# Side-chain swaps in a minibinder against gas vesicle protein K

Target, gas vesicle protein K: MPRPDDLARAPLWELYVNVQLVQASLARLPVHLLALGVEIDRLEVVLRFQLSELADTDLEDIEEIQQDLDELTGFLLEIDRVVEVQTERDISGPANIWWVYLDRGSDAEVGTEDNAP

Starting minibinder, 87 residues: MEWFFVKSYDEARRVLKREYPGAEIIKEEKAKKGNLLMVARLPSGRYLFANVLYDRKNPGKIAAVVVFELSKEDAEELFDMFYELNN

This is the structural model for those sequences.
């Protein structure tokens, strides 16, 4: 039986949580979302939403994403969220954040943007 | 991790082979919830795990595919984990 404490490998648990977050967000990404990230420490999860503005409908979508993630993971997680309003996304922060969604940035972005939802 | 919007299992398979040239699907199962789970072998000897996701608001509709490039062991373990959870 393989030992689960090999720190050199990416934990499958984090990959599992990432997939479930994508599943939770598919039909309801907030209109003003710039980036969605997740920090995972075993069962403690922090969702990070960066938005260009926070309308009531964005907050409703955020709450549904969090509730759906909780349901998809069997209510085992302790989920917190951080919601930040800013003019542009900022993914330069801690390396332990999995960025599940990134907006395309400016529509005039050159040469790299072909990942449309 | 990458993910792509797709509207069907067939589109998900086409996207997988387009984005990962030479990928050979070696394991594929439909879960009861409607996910399609796949493991593919790459020419490099690395593997893909792919999970074709449905729209939770419209359960009969396919919405996306999420893909990880992993070792064989990890791809197969992740496949088994999602199969058990989605059945």
């Amino acid at each position: 039986m393989p030992r689960p404490d090999d720190l050199a490998r990416a934990p499958l648990w984090e990959l599992y949580v990432n997939v479930q977050l994508v599943q939770a967000s598919l039909a309801r990404l907030p209109v003003h979302l710039l980036a969605l990230g997740v920090e995972i420490d075993r069962l403690e999860v922090v969702l990070r939403f960066q938005l260009s503005e926070l309308a009531d409908t964005d907050l409703e979508d955020i709450e549904e994403i969090q509730q759906d993630l909780d349901e998809l993971t069997g209510f085992l997680l302790e989920i917190d969220r951080v919601v930040e309003v800013q003019t542009e996304r900022d993914i330069s922060g801690p390396a332990n954040i999995w960025w599940v969604y990134l907006d395309r940035g400016s529509d005039a972005e050159v040469g790299t943007e072909d990942n449309a939802p | 991790m990458e993910w792509f919007f797709v509207k069907s299992y067939d589109e998900a398979r086409r996207v997988l082979k387009r984005e990962y040239p030479g990928a050979e699907i070696i394991k594929e199962e439909k879960a009861k919830k409607g996910n399609l789970l796949m493991v593919a072998r790459l020419p490099s000897g690395r593997y893909l795990f792919a999970n074709v996701l449905y729209d939770r608001k419209n359960p009969g509709k396919i919405a996306a595919v999420v893909v990880f490039e992993l070792s064989k062991e990890d791809a197969e373990e992740l496949f088994d984990m999602f199969y058990e959870l989605n059945n």

The site centers on a largely hydrophobic target helix bearing L12, L15, Y16, V19, V22 and L26, along with the polar Q20 and Q23. Nearby lie the target's V100, R28 and the acidic E64, D68 and E71. The binder meets this surface with its strands, a loop and helix 2.

All structures and binding outcomes here are computed, not measured. Each mutant is built on and compared with the template, the best design so far. Swaps always refer to binder residues.

## F5→M + L70→F + F82→S

In the starting binder, F5 on strand 1 touches target A116 and P117, L70 on strand 5 meets target L15, and F82 on helix 2 covers target Y16 and V19. The mutant is predicted to impair binding severely and is dropped.

M5 has no stable partner, F70 keeps target L15, and S82 only grazes target Y16. Serine probably leaves hydrophobic surface uncovered, though the other swaps may share the cost.

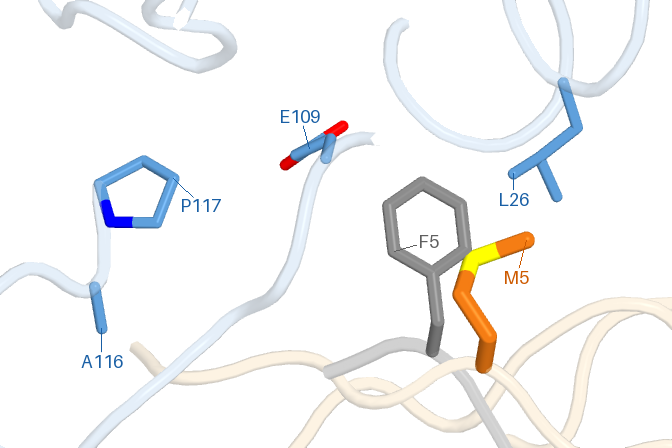
F5→M near target L26, A116 and P117, with the old side chain gray, the new one orange and target residues blue. Here and below, any dashes link polar atoms that lie close in one sampled model; the discussion ignores those that don't recur across predictions.

## F68→V + N86→D

F68 on strand 5 rests against target L15 and V19, while N86 on helix 2 has no lasting contact. These swaps are expected to help, and the mutant becomes the template.

V68 reaches only target L15, and D86 brushes target Y16 and Q20. Binder V66 now meets target V19 and binder N35 hydrogen-bonds to target Q23, which may compensate for the missing ring.

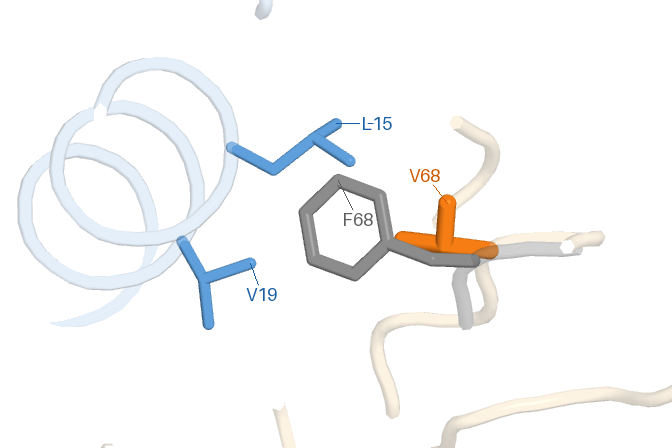
F68→V beside target L15 and V19.

## F4→S + F82→Q

F4 on strand 1 makes no persistent contact, whereas F82 lies against target Y16, V19 and Q20. Replacing both is expected to hurt, so the template stands.

Q82 retains target Y16 and hydrogen-bonds to target Q20, but target V19 loses both this residue and binder V66. A polar bond seems a poor exchange for that hydrophobic cover, although F4→S could also affect the fold.

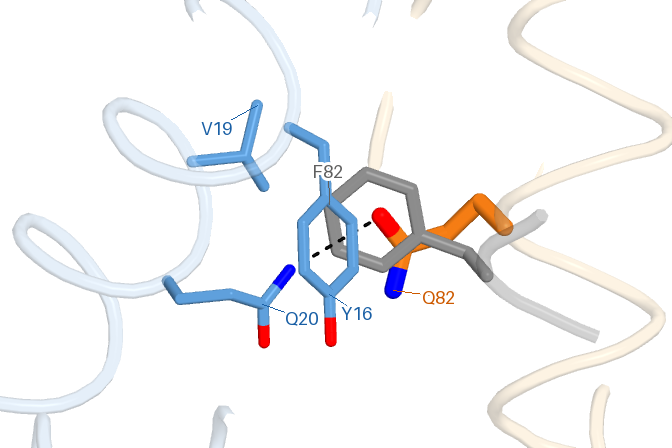
F82→Q with target Y16, V19 and Q20.

## E19→H + L78→I

E19 on helix 1 has no regular target partner, and L78 on helix 2 touches target L12 and Y16. Predicted binding is essentially unchanged, and neither swap is kept.

I78 holds both contacts and adds target L15, while H19 stays unengaged. The position appears to accept another aliphatic side chain of the same size.

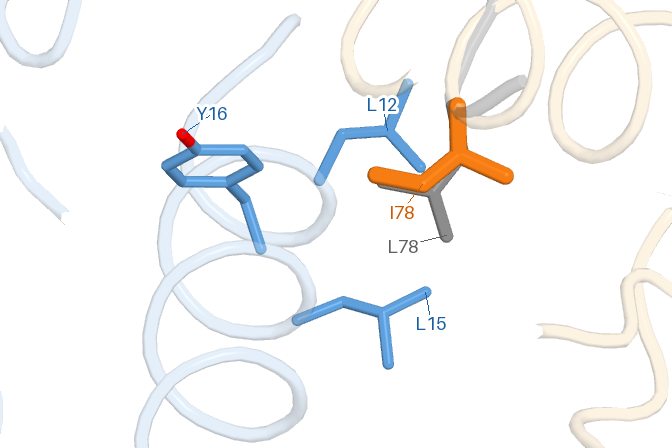
L78→I among target L12, L15 and Y16.

## W3→S + K57→H + F82→W

W3 on strand 1 covers target V22 and L26 and hydrogen-bonds to the backbone of target V100. Loop residue K57 touches target R28, and F82 meets target Y16, V19 and Q20. The combination is expected neither to help nor to hurt, leaving the template in place.

S3 gives up the tryptophan's contacts, H57 hydrogen-bonds to target R28, and W82 keeps the phenylalanine's partners. Either W3 is dispensable or the other swaps offset its loss.

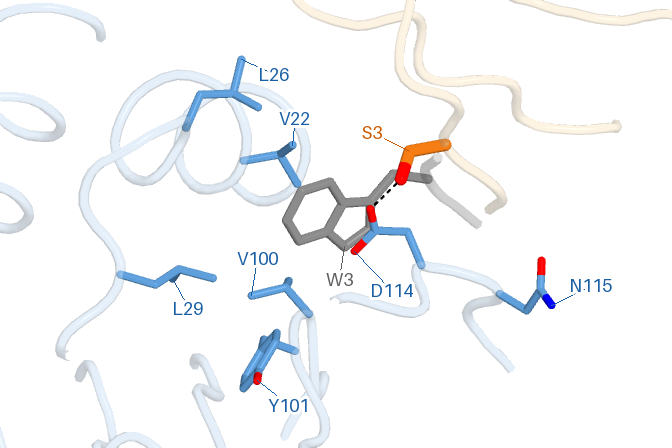
W3→S with target V22, L26, V100 and D114.

## L53→A + L70→F + D86→Y

L53 on strand 4 sits against target V22, Q23 and L26. L70 skims target L15, and D86 lightly touches target Y16 and Q20. This mutant is expected to hurt binding greatly and is set aside.

F70 contacts target L15 and Y86 hydrogen-bonds to target Q20, but A53 hardly reaches the target. Binder A64 also loses target L26. A gap left by the short alanine is a plausible cause, though it is not isolated.

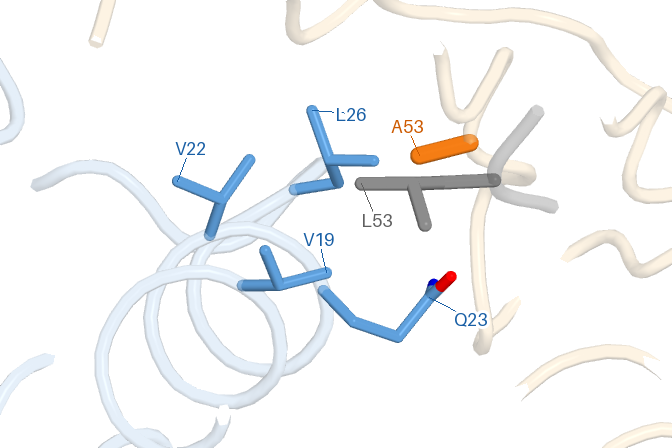
L53→A facing target V22, Q23 and L26.

## R56→H + L78→F

Loop residue R56 forms salt bridges with target D68 and E71 and lies along target Q23 and L72. L78 touches target L12 and Y16. The pair is predicted to impair binding and is not retained.

H56 hydrogen-bonds to target D68 but forms neither salt bridge, while F78 adds target L15. The shorter, mostly neutral histidine probably suits the acidic patch less well, even though binder K57 now pairs with target D68.

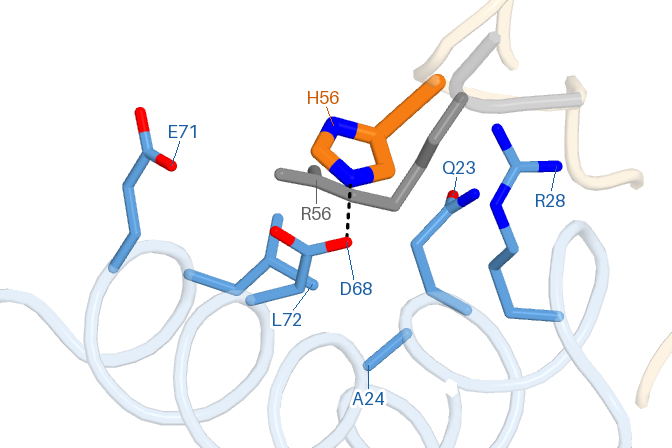
R56→H near target Q23, D68, E71 and L72.

## F5→Y + F49→Y + V68→F

F5 grazes target L26, F49 on strand 4 has no stable contact, and V68 touches target L15. Together the swaps are predicted to improve binding, giving a new template that also carries D86.

The restored F68 spans target L15 and V19, and neither tyrosine adds a contact. The ring may fill this space better, but the reverse swap also appears in a favored mutant, so the contacts do not settle the credit.

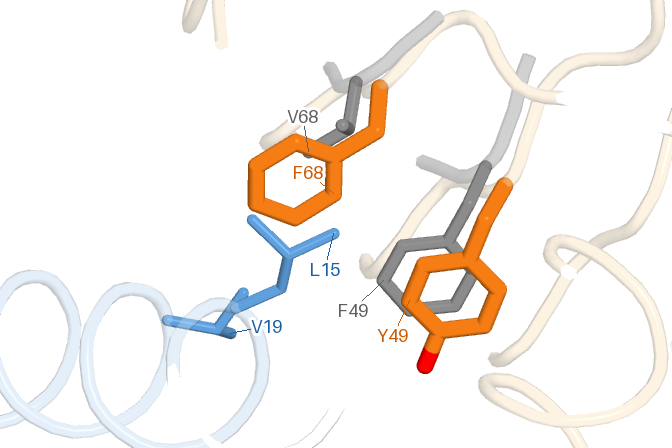
V68→F and F49→Y, shown with target L15 and V19.

## L53→F + M81→F + L85→F

L53 meets target V22, Q23 and L26. On helix 2, M81 touches target L12, W13 and Y16, and L85 touches target Y16. The three phenylalanines are expected to hurt, and the template is unchanged.

F53 loses target L26, F81 trades target L12 and W13 for target M1 and P2, and F85 adds target T73 and L76. The rigid rings may fit the central target helix less closely despite reaching new partners.

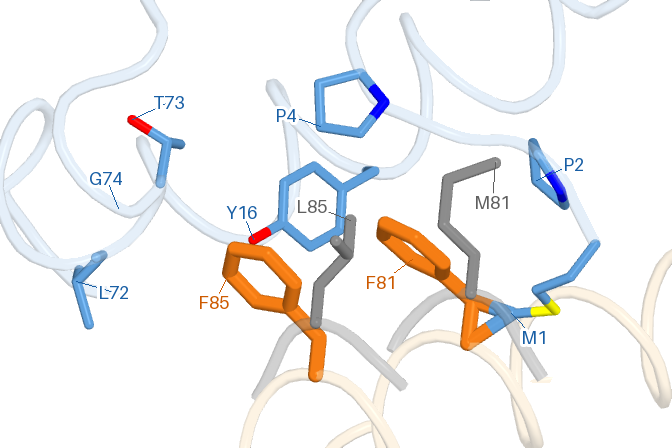
M81→F and L85→F with target M1, P2, Y16 and T73.

## L53→Y + L78→I

L53 again starts against target V22, Q23 and L26, and L78 contacts target L15 in this template. A large impairment of binding is predicted, so both swaps are discarded.

Y53 keeps only target Q23, binder A64 loses target L26, and I78 adds target Y16. Since L78→I appears tolerated in an earlier template, the bulky tyrosine is the likelier cause.

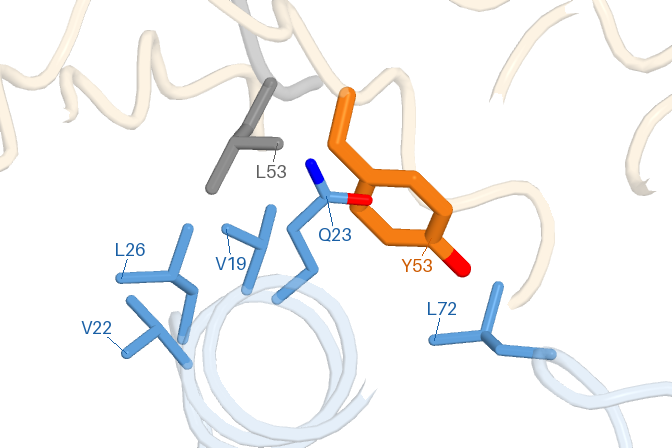
L53→Y beside target V22, Q23 and L26.

## A31→L + E77→R

A31 on strand 2 has no lasting target contact. E77 on helix 2 touches target L12 and forms a salt bridge with target R9. The mutant is predicted to improve binding and takes over as the template.

R77 keeps target L12 but loses the salt bridge, and L31 remains unengaged. Binder D86 settles against target Y16, while binder M81 loses target W13. These contacts do not readily explain the gain.

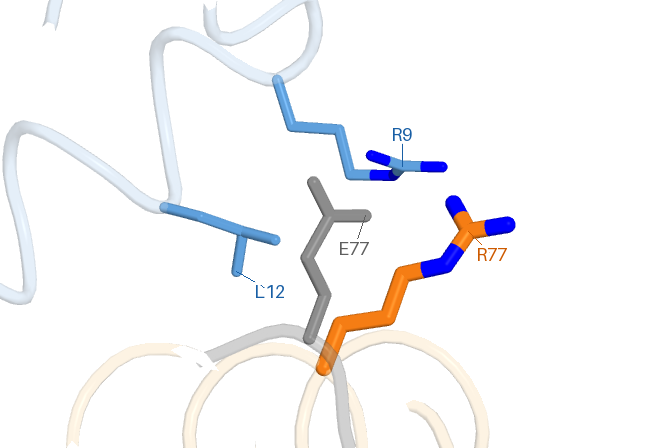
E77→R with target R9 and L12.

## L70→K + D86→A

L70 touches target L15, while D86 rests on target Y16 and hydrogen-bonds to both it and target Q20. Swapping them is expected to hurt, and the template keeps both residues.

K70 only skims target L15, and A86 has no stable partner. Binder W3 also loses its bond to target V100. Weaker hydrophobic contact and lost hydrogen bonds could each contribute.

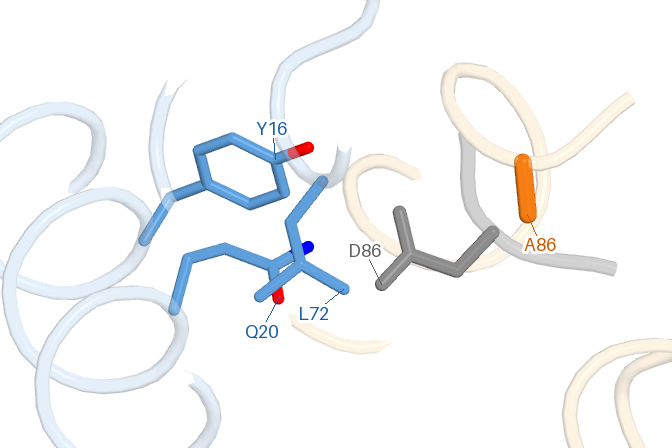
D86→A near target Y16, Q20 and L72.

## K57→R + F68→W + F82→K

K57 touches target A27 and R28 and forms a salt bridge with target E64. F68 covers target L15 and V19, and F82 covers target Y16 and V19. This set is predicted to impair binding sharply and is rejected.

The binder shifts on the target. R57 loses the salt bridge but stays near the like-charged target R28, W68 keeps only target V19, and K82 disengages. Lysine probably suits the hydrophobic patch poorly, although all three positions lose contacts.

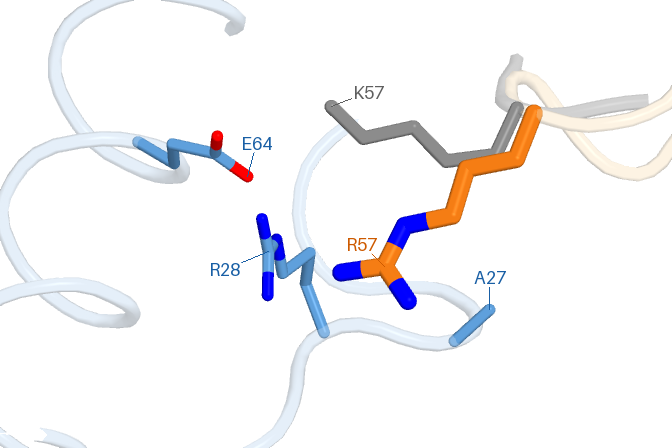
K57→R with target A27, R28 and E64.

## W3→H + R77→D + F82→K

W3 engages target V22, L26 and V100, R77 touches target L12, and F82 lies over target Y16 and V19. The swaps are expected to hurt badly, and none is carried forward.

The binder again changes position. H3 just brushes target V100, K82 has no lasting contact, and D77 touches target P2 and pairs with target R9. F82→K is the leading suspect, since both displaced mutants share it and an earlier mutant tolerates losing W3.

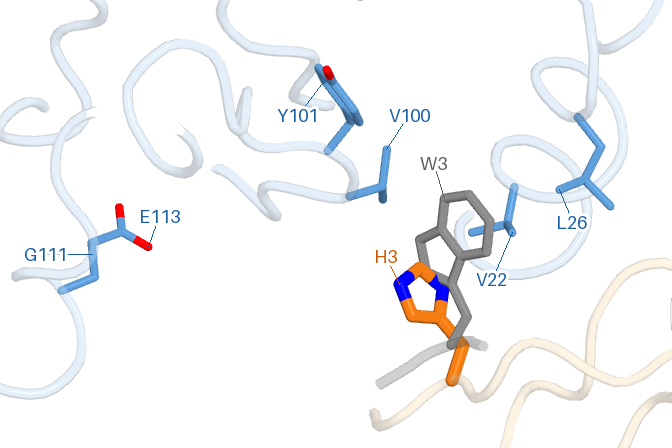
W3→H near target V22, L26 and V100.

## L53→R + R77→K

L53 contacts target V22, Q23 and L26, and R77 contacts target L12. The prediction is impaired binding, so the template remains.

K77 preserves its contact. R53 hydrogen-bonds to target Q20 and Q23 and touches target V19, but leaves target V22 and L26. The new bonds apparently fail to replace that hydrophobic packing.

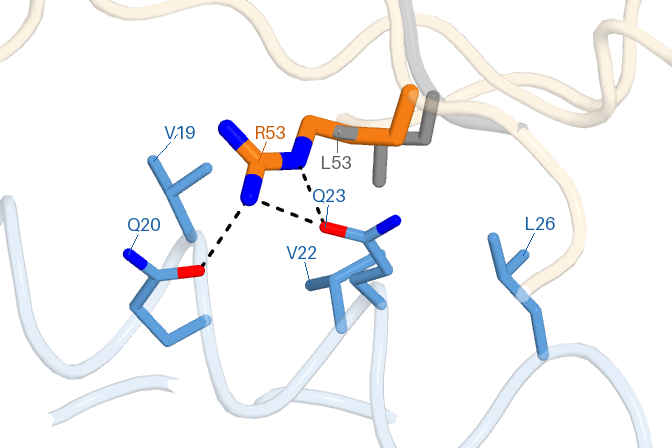
L53→R among target V19, Q20, V22, Q23 and L26.

## Y5→R + L53→E + E84→H

Y5 lightly touches target L26, L29 and G111, L53 sits against target V22, Q23 and L26, and E84 on helix 2 grazes target P2. Binding is expected to stay about the same, and the mutant is not adopted.

E53 keeps the leucine's partners and hydrogen-bonds to the backbone of target Q23. R5 bonds to the backbone of target L26, while H84 is unengaged. Fit may matter more than strict hydrophobicity at position 53, though R5 could be masking a cost.

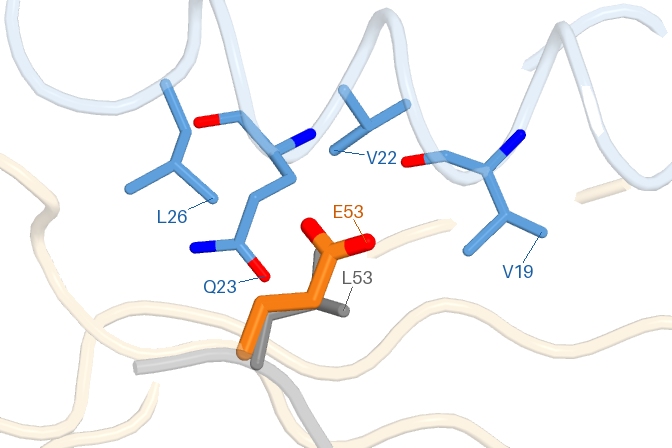
L53→E facing target V22, Q23 and L26.

## F5→Y + A31→L + F49→Y + E77→R + N86→D

The best design is the template established by A31→L + E77→R. Its five net swaps are together predicted to improve binding greatly over the start, and its interface is modelled with confidence.

Final sequence: MEWFYVKSYDEARRVLKREYPGAEIIKEEKLKKGNLLMVARLPSGRYLYANVLYDRKNPGKIAAVVVFELSKEDAERLFDMFYELDN

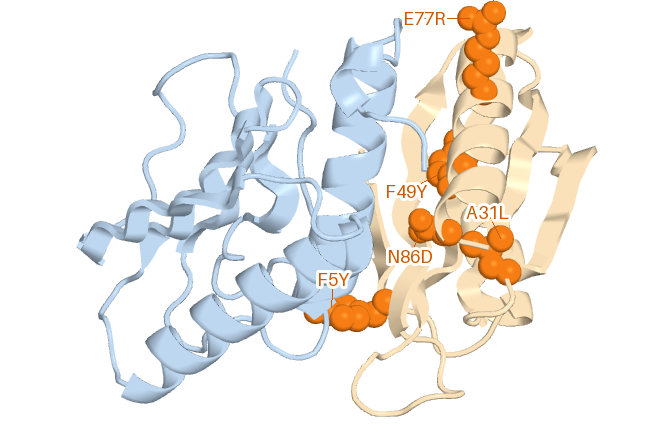
The final complex, with the target pale blue, the binder pale orange and side chains that differ from the start as orange spheres.

## What this target wants from a binder

Every mutant combines swaps, so preferences at single positions are inferences. The predictions favor close hydrophobic cover of the target helix from L12 to L26. Binder position 82 does best with an aromatic ring over target Y16 and V19: phenylalanine, or possibly tryptophan. Position 53 favors a medium-sized side chain that reaches target V22, Q23 and L26 together, as leucine does and glutamate can. Binder F68, L70, L78, M81 and L85 extend the cover, with valine apparently tolerated at 68 and isoleucine at 78. Binder W3 adds contacts but may be replaceable.

Around this core, the favored designs place R56 against target D68 and E71, and D86 beside target Y16 and Q20. A salt bridge from position 77 to target R9 appears unnecessary.

The predictions disfavor mutants with serine, glutamine or lysine at 82, and those with alanine, arginine, phenylalanine or tyrosine at 53. Mutants that replace R56, L70 or D86 also fare worse. Added bulk or a new hydrogen bond is seldom expected to help when it costs contact with the central target helix.